A tryptophan on one strand of the target offered a broad aromatic surface in a site otherwise rich in charged side chains. The target was a member of peptidase inhibitor family I36 from Actinomadura, and its partner was a helical minibinder of 63 residues.

Target sequence: MRRTQIIGGALVGAAVLGAVPAGTAAWADGPDTRRQACWTDAKIDGRQWVRTFDKAFANPNYLKCGSPVGYLYQGENYVYCKKWGQEYDGKYGTNHWWLYTDLDQGAKRGWVSAYFLTGPGNGDDKAVDVNGKTIRTCSKVY

Starting binder sequence: QQPLSPATQEQERNRQVERELREGEPEVAAEFPGASRREVLQVMLAATIGIDKRARLRELLAR

Modelled complex:
Amino acid sequence: MRRTQIIGGALVGAAVLGAVPAGTAAWADGPDTRRQACWTDAKIDGRQWVRTFDKAFANPNYLKCGSPVGYLYQGENYVYCKKWGQEYDGKYGTNHWWLYTDLDQGAKRGWVSAYFLTGPGNGDDKAVDVNGKTIRTCSKVY
Amino acid sequence: QQPLSPATQEQERNRQVERELREGEPEVAAEFPGASRREVLQVMLAATIGIDKRARLRELLAR
């Protein structure tokens, strides 16, 4: 579904409230970083249904790398898989898990923090679907 | 249910921090093949904001 507005409010709700220092270079303190791409794709050969409690920004990968590339709207959504990455620190808790999914606005796909999932564990560094099942770990695309 | 004592609450928080770091370490190691454990822990520290988790990571790195 197409959306045209770029809401700076996502900056306030997602990046400003306890995000690590700007997503530009804060992650790049590893000396051998050629593997740190700003874009990381994953297989999309399965879906797990989730519900999100707020509009969620999406990053180009699970290792924070610049500004958000799009948004996932609040409500019923699906995700393809998860990866451990940059801790998101929000009002209701923290989460290192990022979810690969199709976006509602901006880029076609991106990584959304599991912090935005409803249900138990989203503030406790967990990533589970609407059935309480752990979201599967991503597989690399070749 | 009776509220947990301060000492029990601290123990539960420490166990949760240990579990969360234990779950993350293999994920980071898989992204950096050939990295030492120290390098993996440094990446995890750079990705972590939570004060208790950062303190534990620093403790592990100080060995």
């Amino acid at each position: 579904m197409r959306r045209t507005q770029i809401i700076g409010g996502a900056l306030v709700g997602a990046a400003v409230l306890g995000a690590v220092p700007a997503g530009t270079a804060a992650w790049a303190d590893g000396p051998d970083t050629r593997r740190q791409a700003c874009w990381t794709d994953a297989k999309i050969d399965g879906r797990q249904w989730v519900r999100t409690f707020d509009k969620a920004f999406a990053n180009p990968n699970y290792l924070k790398c610049g500004s958000p590339v799009g948004y996932l709207y609040q409500g019923e959504n699906y995700v393809y898989c998860k990866k451990w990455g940059q801790e998101y620190d929000g009002k209701y808790g923290t989460n290192h898990w990022w979810l690969y999914t199709d976006l509602d606005q901006g880029a076609k796909r991106g990584w959304v923090s599991a912090y935005f999932l409803t249900g138990p564990g989203n503030g406790d560094d967990k990533a589970v679907d609407v059935n309480g099942k752990t979201i599967r770990t991503c597989s690399k695309v070749y | 249910q009776q509220p947990l004592s301060p000492a029990t609450q601290e123990q539960e928080r420490n166990r949760q921090v240990e579990r969360e770091l234990r779950e993350g370490e293999p994920e980071v190691a898989a992204e950096f093949p050939g990295a030492s454990r120290r390098e993996v822990l440094q990446v995890m520290l750079a990705a972590t904001i939570g004060i208790d988790k950062r303190a534990r990571l620093r403790e592990l790195l100080a060995r």

All structures and binding outcomes described here were computed, and none was measured.

That tryptophan, Trp84, initially lay against binder residues Glu27 and Val28 of helix 1 and Met44 and Ala47 of helix 2. The binder loop after helix 2 met the target's Glu87, Asp89 and His96. Each round tested one mutation against the reference, meaning the best design so far, beginning with the starting binder.

## Round 1: A47F

A47F, at the end of helix 2, left predicted binding about the same. Alanine had touched the target's Trp84 while its backbone hydrogen-bonded to Gln86 and Glu87. Phenylalanine kept these interactions in a shifted pose and also lay against target Leu63, Lys64, Gly85 and Gln86. The extra contact brought no evident benefit, and the mutation was not kept.

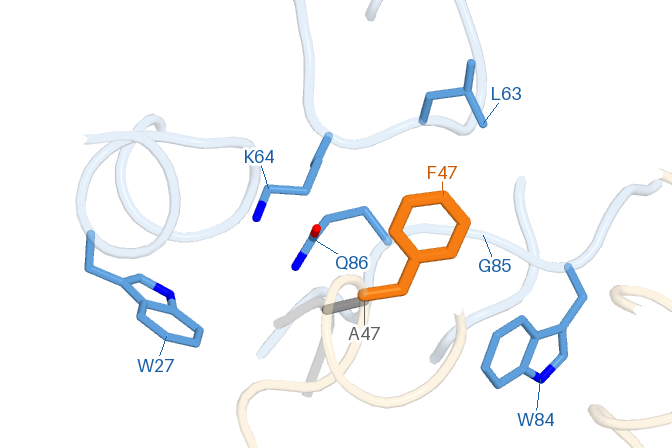
A47F near target Leu63, Lys64, Trp84 and Gln86, with the old side chain gray, the new one orange and target residues blue. Only one of the repeated predictions is pictured each time, with dashes for its possible hydrogen bonds; the text counts only contacts that most of the models share.

## Round 2: V43I

With V43I in helix 2, predicted binding was essentially unchanged. Valine had no lasting contact with the target, whereas the slightly larger isoleucine reached its Pro31. Binder Glu31 also gained a salt bridge to target Lys140, but the reference stayed as it was.

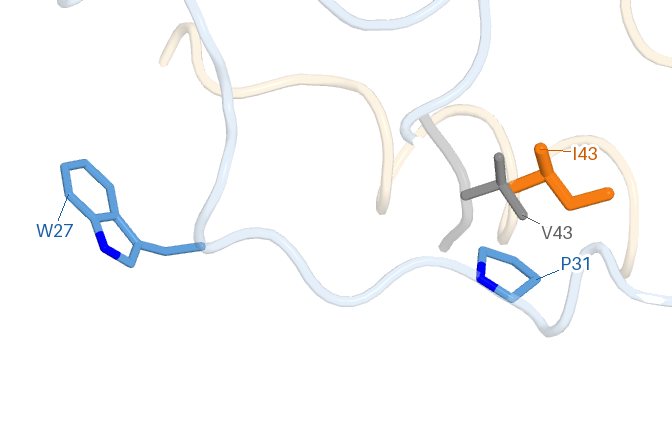
V43I with target Trp27 and Pro31.

## Round 3: E27L

E27L was expected to be a far weaker binder. The helix 1 glutamate had formed a salt bridge with target Lys83 while resting against Trp84 and Trp97. With leucine, no reliable binding pose emerged. Leucine can cover aromatic rings but cannot pair with a lysine, so losing the charge was a plausible cause.

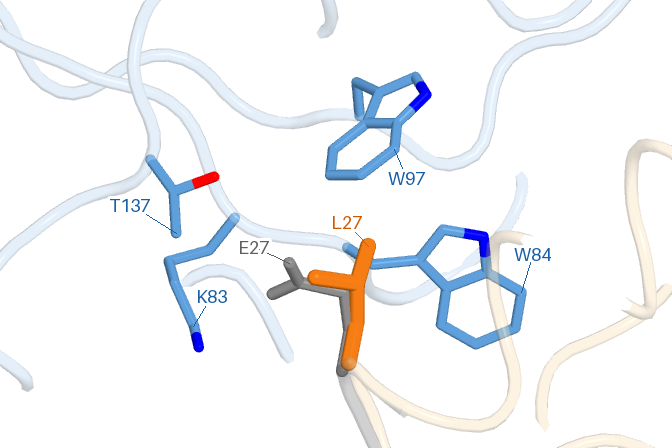
E27L laid onto the reference pose, with target Lys83, Trp84 and Trp97.

## Round 4: E31Y

Predicted binding was weaker with E31Y, one turn further along helix 1. Glutamate had made a hydrogen bond to target Tyr62 and a salt bridge to Lys83. In a shifted pose, tyrosine leaned on both residues and hydrogen-bonded to the Trp84 backbone, which apparently did not make up for the lost carboxylate interactions.

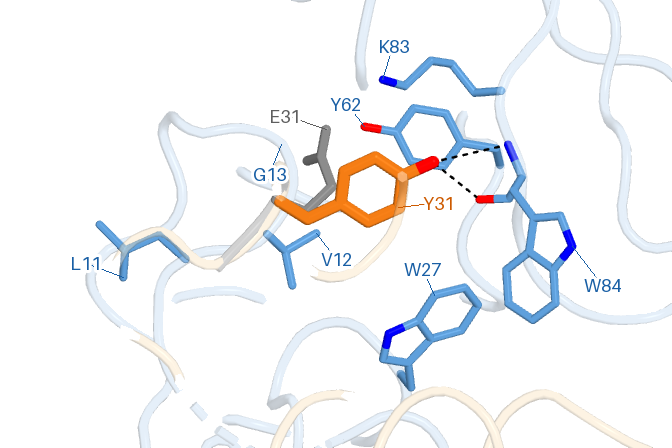
E31Y with target Tyr62, Lys83 and Trp84, the old binder laid onto the new pose.

## Round 5: A30W

A30W in helix 1 made predicted binding much weaker. Alanine had made no consistent target contact, yet the variant could not be placed with confidence. Lost contacts therefore did not explain the result, although the large indole may have crowded the interface or disturbed the binder's fold.

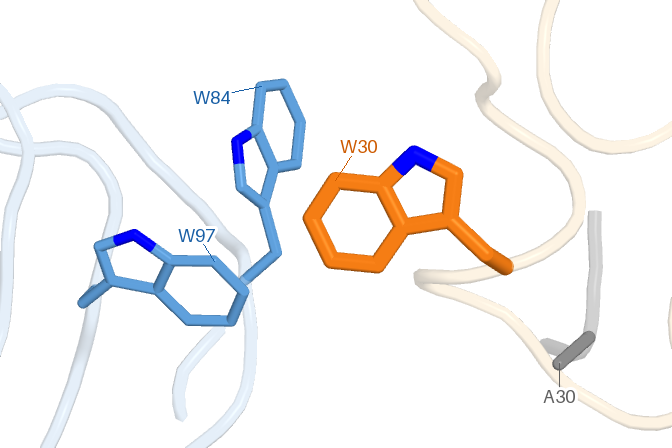
A30W overlaid on the reference pose beside target Trp84 and Trp97.

## Round 6: V28M

The V28M variant was expected to bind about as well as the reference. Methionine kept valine's contact with target Trp84 and extended to Leu63. As the pose shifted, binder Ala47 lost its packing against Trp84, and binder Lys53 moved its hydrogen bond from target Thr94 to His96. Gains and losses may have cancelled, and valine stayed.

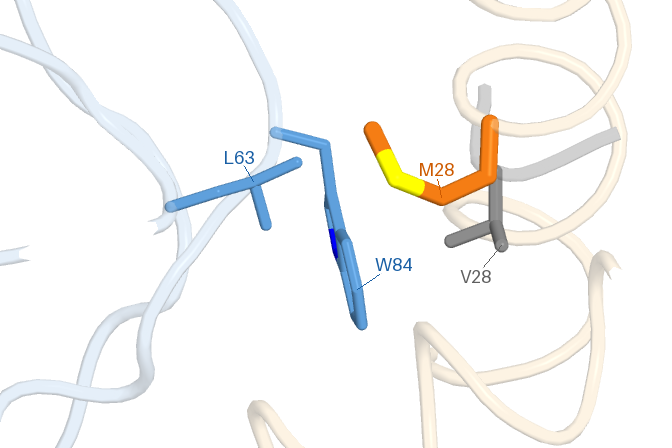
V28M with target Leu63 and Trp84.

## Round 7: E27R

For E27R, predicted binding was far weaker, and no dependable complex was modelled. Arginine put a positive charge where glutamate had paired with the target's positive Lys83. Together with the leucine result, this suggested that position 27 needed an acid, and that neither a hydrophobic nor a basic side chain could stand in.

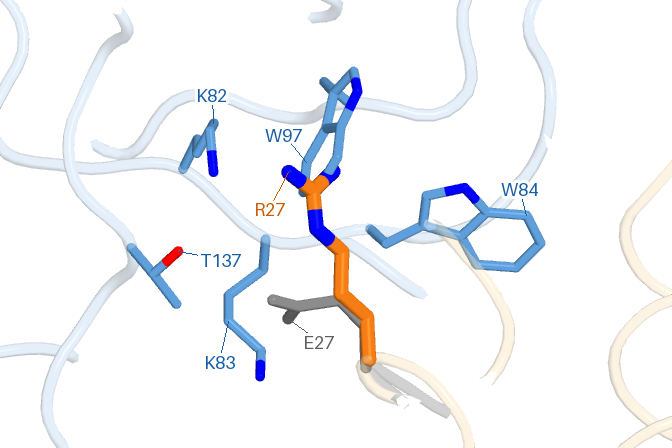
E27R laid onto the reference pose, with target Lys82, Lys83, Trp84 and Trp97.

## Round 8: T48H

T48H, in the loop after helix 2, was expected to give a much weaker binder. Threonine had both touched and hydrogen-bonded to target His96, whereas the variant had no trustworthy pose. Histidine can also form hydrogen bonds, but its larger ring probably could not reproduce the geometry of the short hydroxyl side chain.

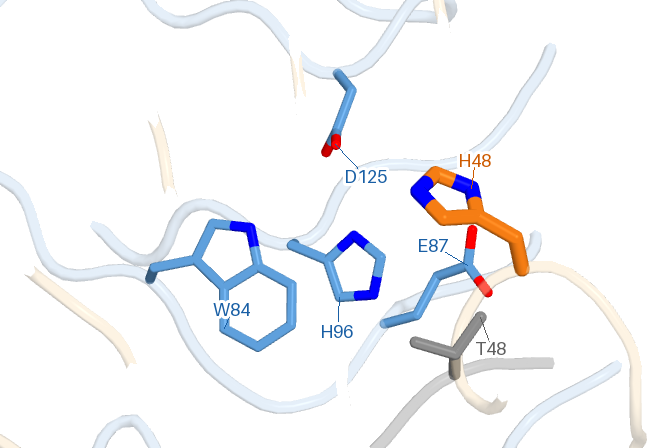
T48H overlaid on the reference pose near target Glu87, His96 and Asp125.

## Round 9: A46L

Predicted binding became far weaker with A46L in helix 2. Alanine had only grazed target Val20 and Gln86, and the leucine variant's placement was uncertain. Such slight contacts explained little, though the position may have lacked room for a larger side chain.

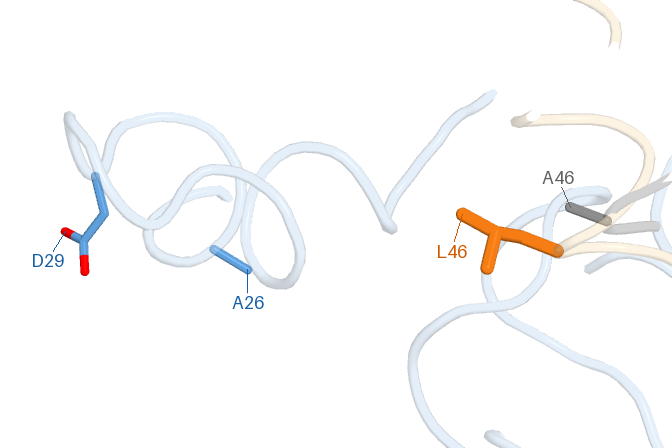
A46L with target Ala26 and Asp29.

## Round 10: G24M

G24M in helix 1 gave much weaker predicted binding, with no convincing pose. Glycine had just brushed target Trp84. Its lack of a side chain may have let the helix approach the ring closely, in which case methionine would have obstructed the fit.

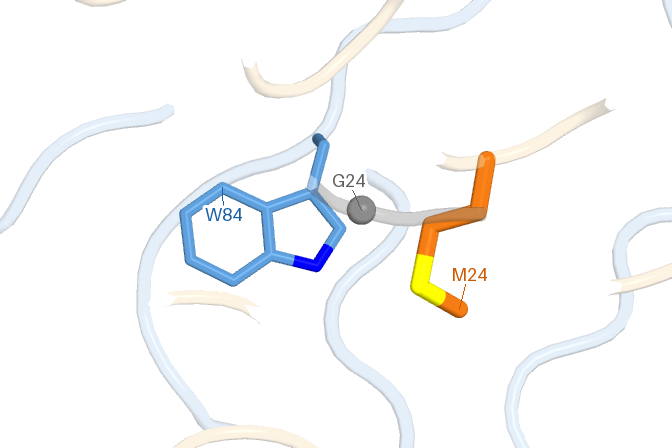
G24M beside target Trp84.

## Round 11: A47R

A47R gave much stronger predicted binding. The pose shifted, and arginine retained alanine's contact with target Trp84 and its backbone hydrogen bonds to Gln86 and Glu87. It also lay against target Leu63 and Gly85 and added a hydrogen bond to the Trp84 backbone.

Phenylalanine had covered similar surface without benefit, so the advantage probably came from combining a long, flexible chain with a tip that donates hydrogen bonds. The A47R design became the reference.

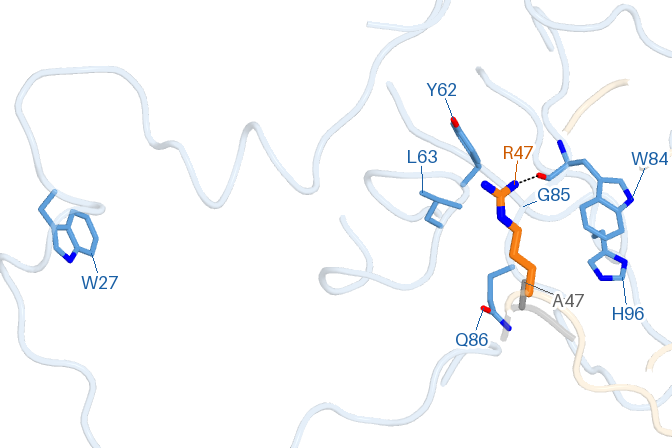
A47R with target Leu63, Trp84, Gly85 and Gln86.

## Round 12: M44E

Added to the new reference, M44E was expected to make a far weaker binder. The helix 2 methionine had rested on target Trp84, and the glutamate variant found no reliable pose. Burying a carboxylate against an aromatic ring is generally costly because the charge must give up its surrounding water, which may account for the loss.

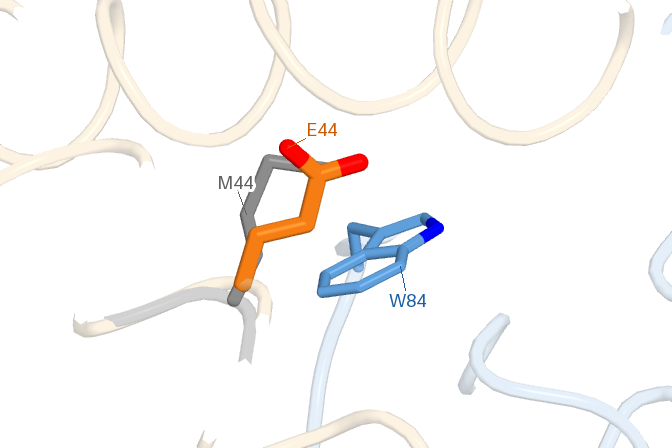
M44E laid onto the reference pose beside target Trp84.

## Round 13: G24M

G24M, now tested alongside Arg47, again left predicted binding far weaker. In this reference, glycine lightly touched target Trp84 and Trp97, and methionine once more prevented confident placement. The gain at position 47 evidently did not offset the penalty here.

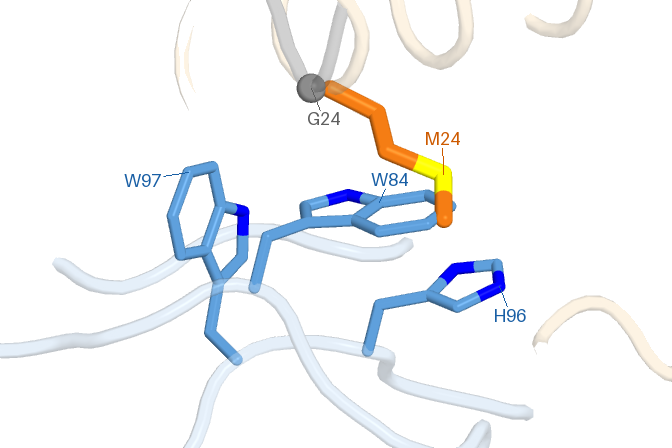
G24M overlaid on the reference pose with target Trp84, His96 and Trp97.

## Round 14: M44Y

With M44Y, predicted binding was much weaker. Methionine's contact with target Trp84 gave way to a complex that could not be modelled reliably. Since both glutamate and tyrosine fared poorly, the position seemed to favor a flexible, nonpolar side chain able to mould itself to the ring.

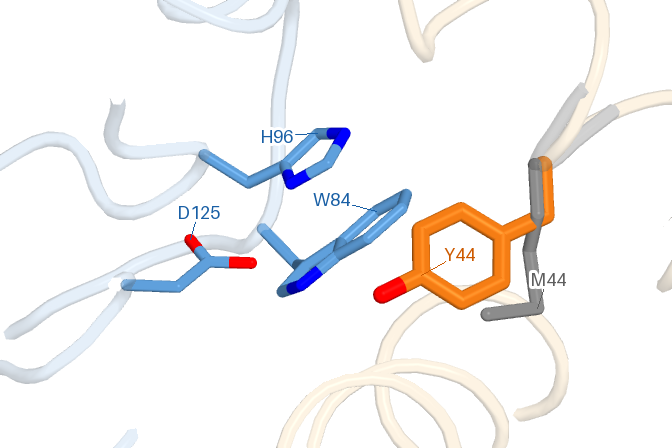
M44Y laid onto the reference pose near target Trp84, His96 and Asp125.

## Round 15: G24S

The G24S variant was expected to be a far weaker binder, and its pose was unresolved. Even a small side chain was thus poorly tolerated where glycine skimmed target Trp84 and Trp97. This supported the inference that position 24 mattered for the space it left free.

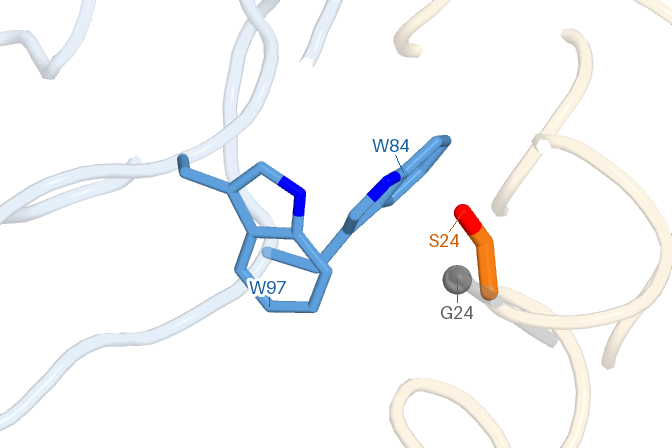
G24S overlaid on the reference pose with target Trp84 and Trp97.

## Round 16: E27D

Predicted binding was far stronger with E27D. In the Arg47 reference, Glu27 touched target Trp84 and Trp97 and hydrogen-bonded to Thr137, but no longer made its original salt bridge to Lys83. Aspartate stayed against the tryptophans and Thr137, restored the salt bridge and hydrogen-bonded to the Trp84 backbone in place of Thr137. Elsewhere, binder Lys53 lost its hydrogen bond to target Thr94.

Being one methylene shorter, aspartate probably held the same charge in a better position for this pose. The design carrying E27D/A47R became the reference.

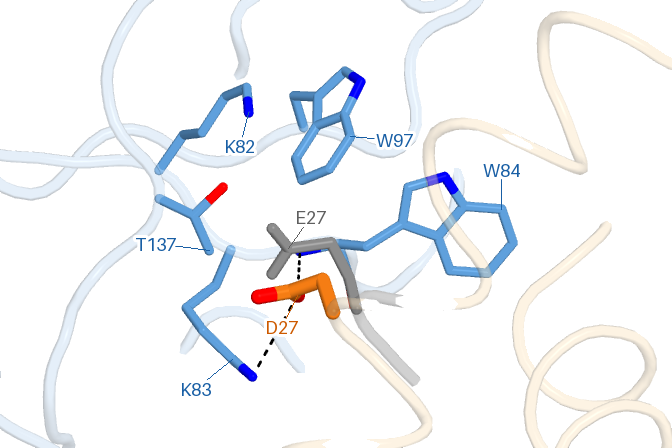
E27D with target Lys83, Trp84, Trp97 and Thr137.

## Round 17: R63Q

R63Q, at the binder's C terminus, made little difference to predicted binding. Neither side chain engaged the target consistently. Binder Arg19 came near the similarly charged target Lys126, and binder Lys53 lost a salt bridge to target Asp125, without apparent cost. Arg63 was retained.

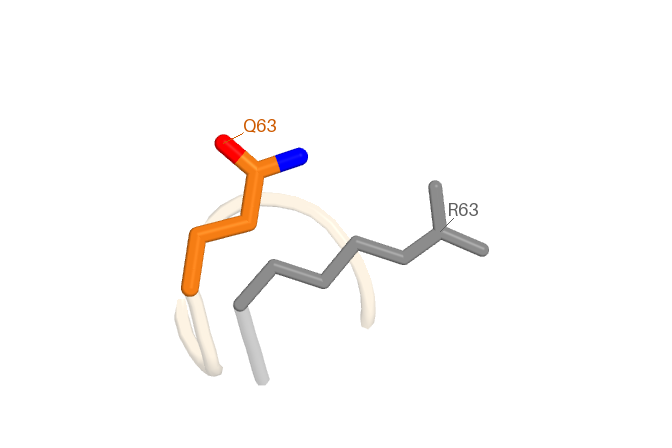
R63Q, with no target residue close enough to be drawn.

## Round 18: I49V

After I49V, in the loop following helix 2, predicted binding remained about level. Both residues touched target Glu87 and hydrogen-bonded to it through their backbone, which may explain why trimming a carbon mattered little. The reference kept isoleucine.

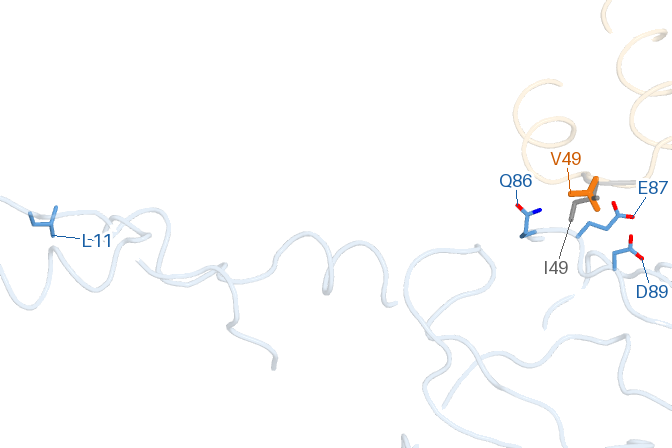
I49V with target Gln86, Glu87 and Asp89.

## The final design and what the target favored

The best design of the series carried E27D/A47R and was expected to be a far stronger binder than the starting sequence.

Final binder sequence: QQPLSPATQEQERNRQVERELREGEPDVAAEFPGASRREVLQVMLARTIGIDKRARLRELLAR

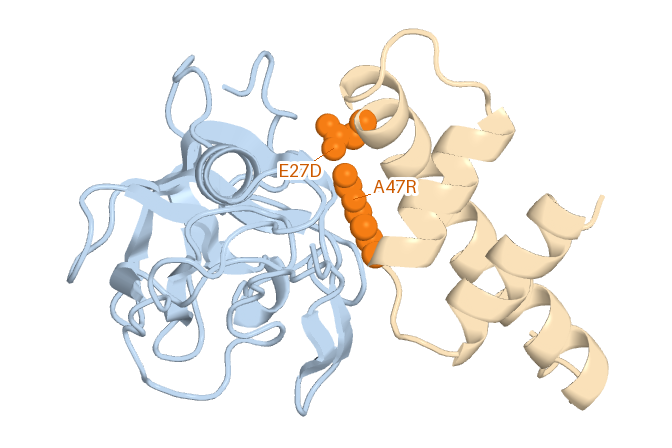
The whole final complex, with the target pale blue, the binder pale orange and the E27D/A47R side chains as orange spheres.

The predictions favored a binder that surrounded target Trp84 with close packing and also hydrogen-bonded to its backbone. Binder position 47 did best with arginine, which supplied both. Position 27 called for an acid facing target Lys83, with aspartate preferred when Arg47 was present, and position 31 did better with glutamate than tyrosine beside target Tyr62 and Lys83. Nonpolar contact with the tryptophan came from methionine at 44 and either valine or methionine at 28. In the binder loop, Thr48 suited target His96, while the backbone at 47, 49 and 50 held target Glu87, with isoleucine or valine serving at 49.

The predictions disfavored removing the acids at binder positions 27 and 31, putting glutamate or tyrosine at 44, and putting histidine at 48. Added hydrophobic contact at 28, 43 or 47 was not enough by itself to help. Gly24, Ala30 and Ala46 were best left small: they made little or no contact with the target, yet every enlargement tried there made predicted binding far weaker.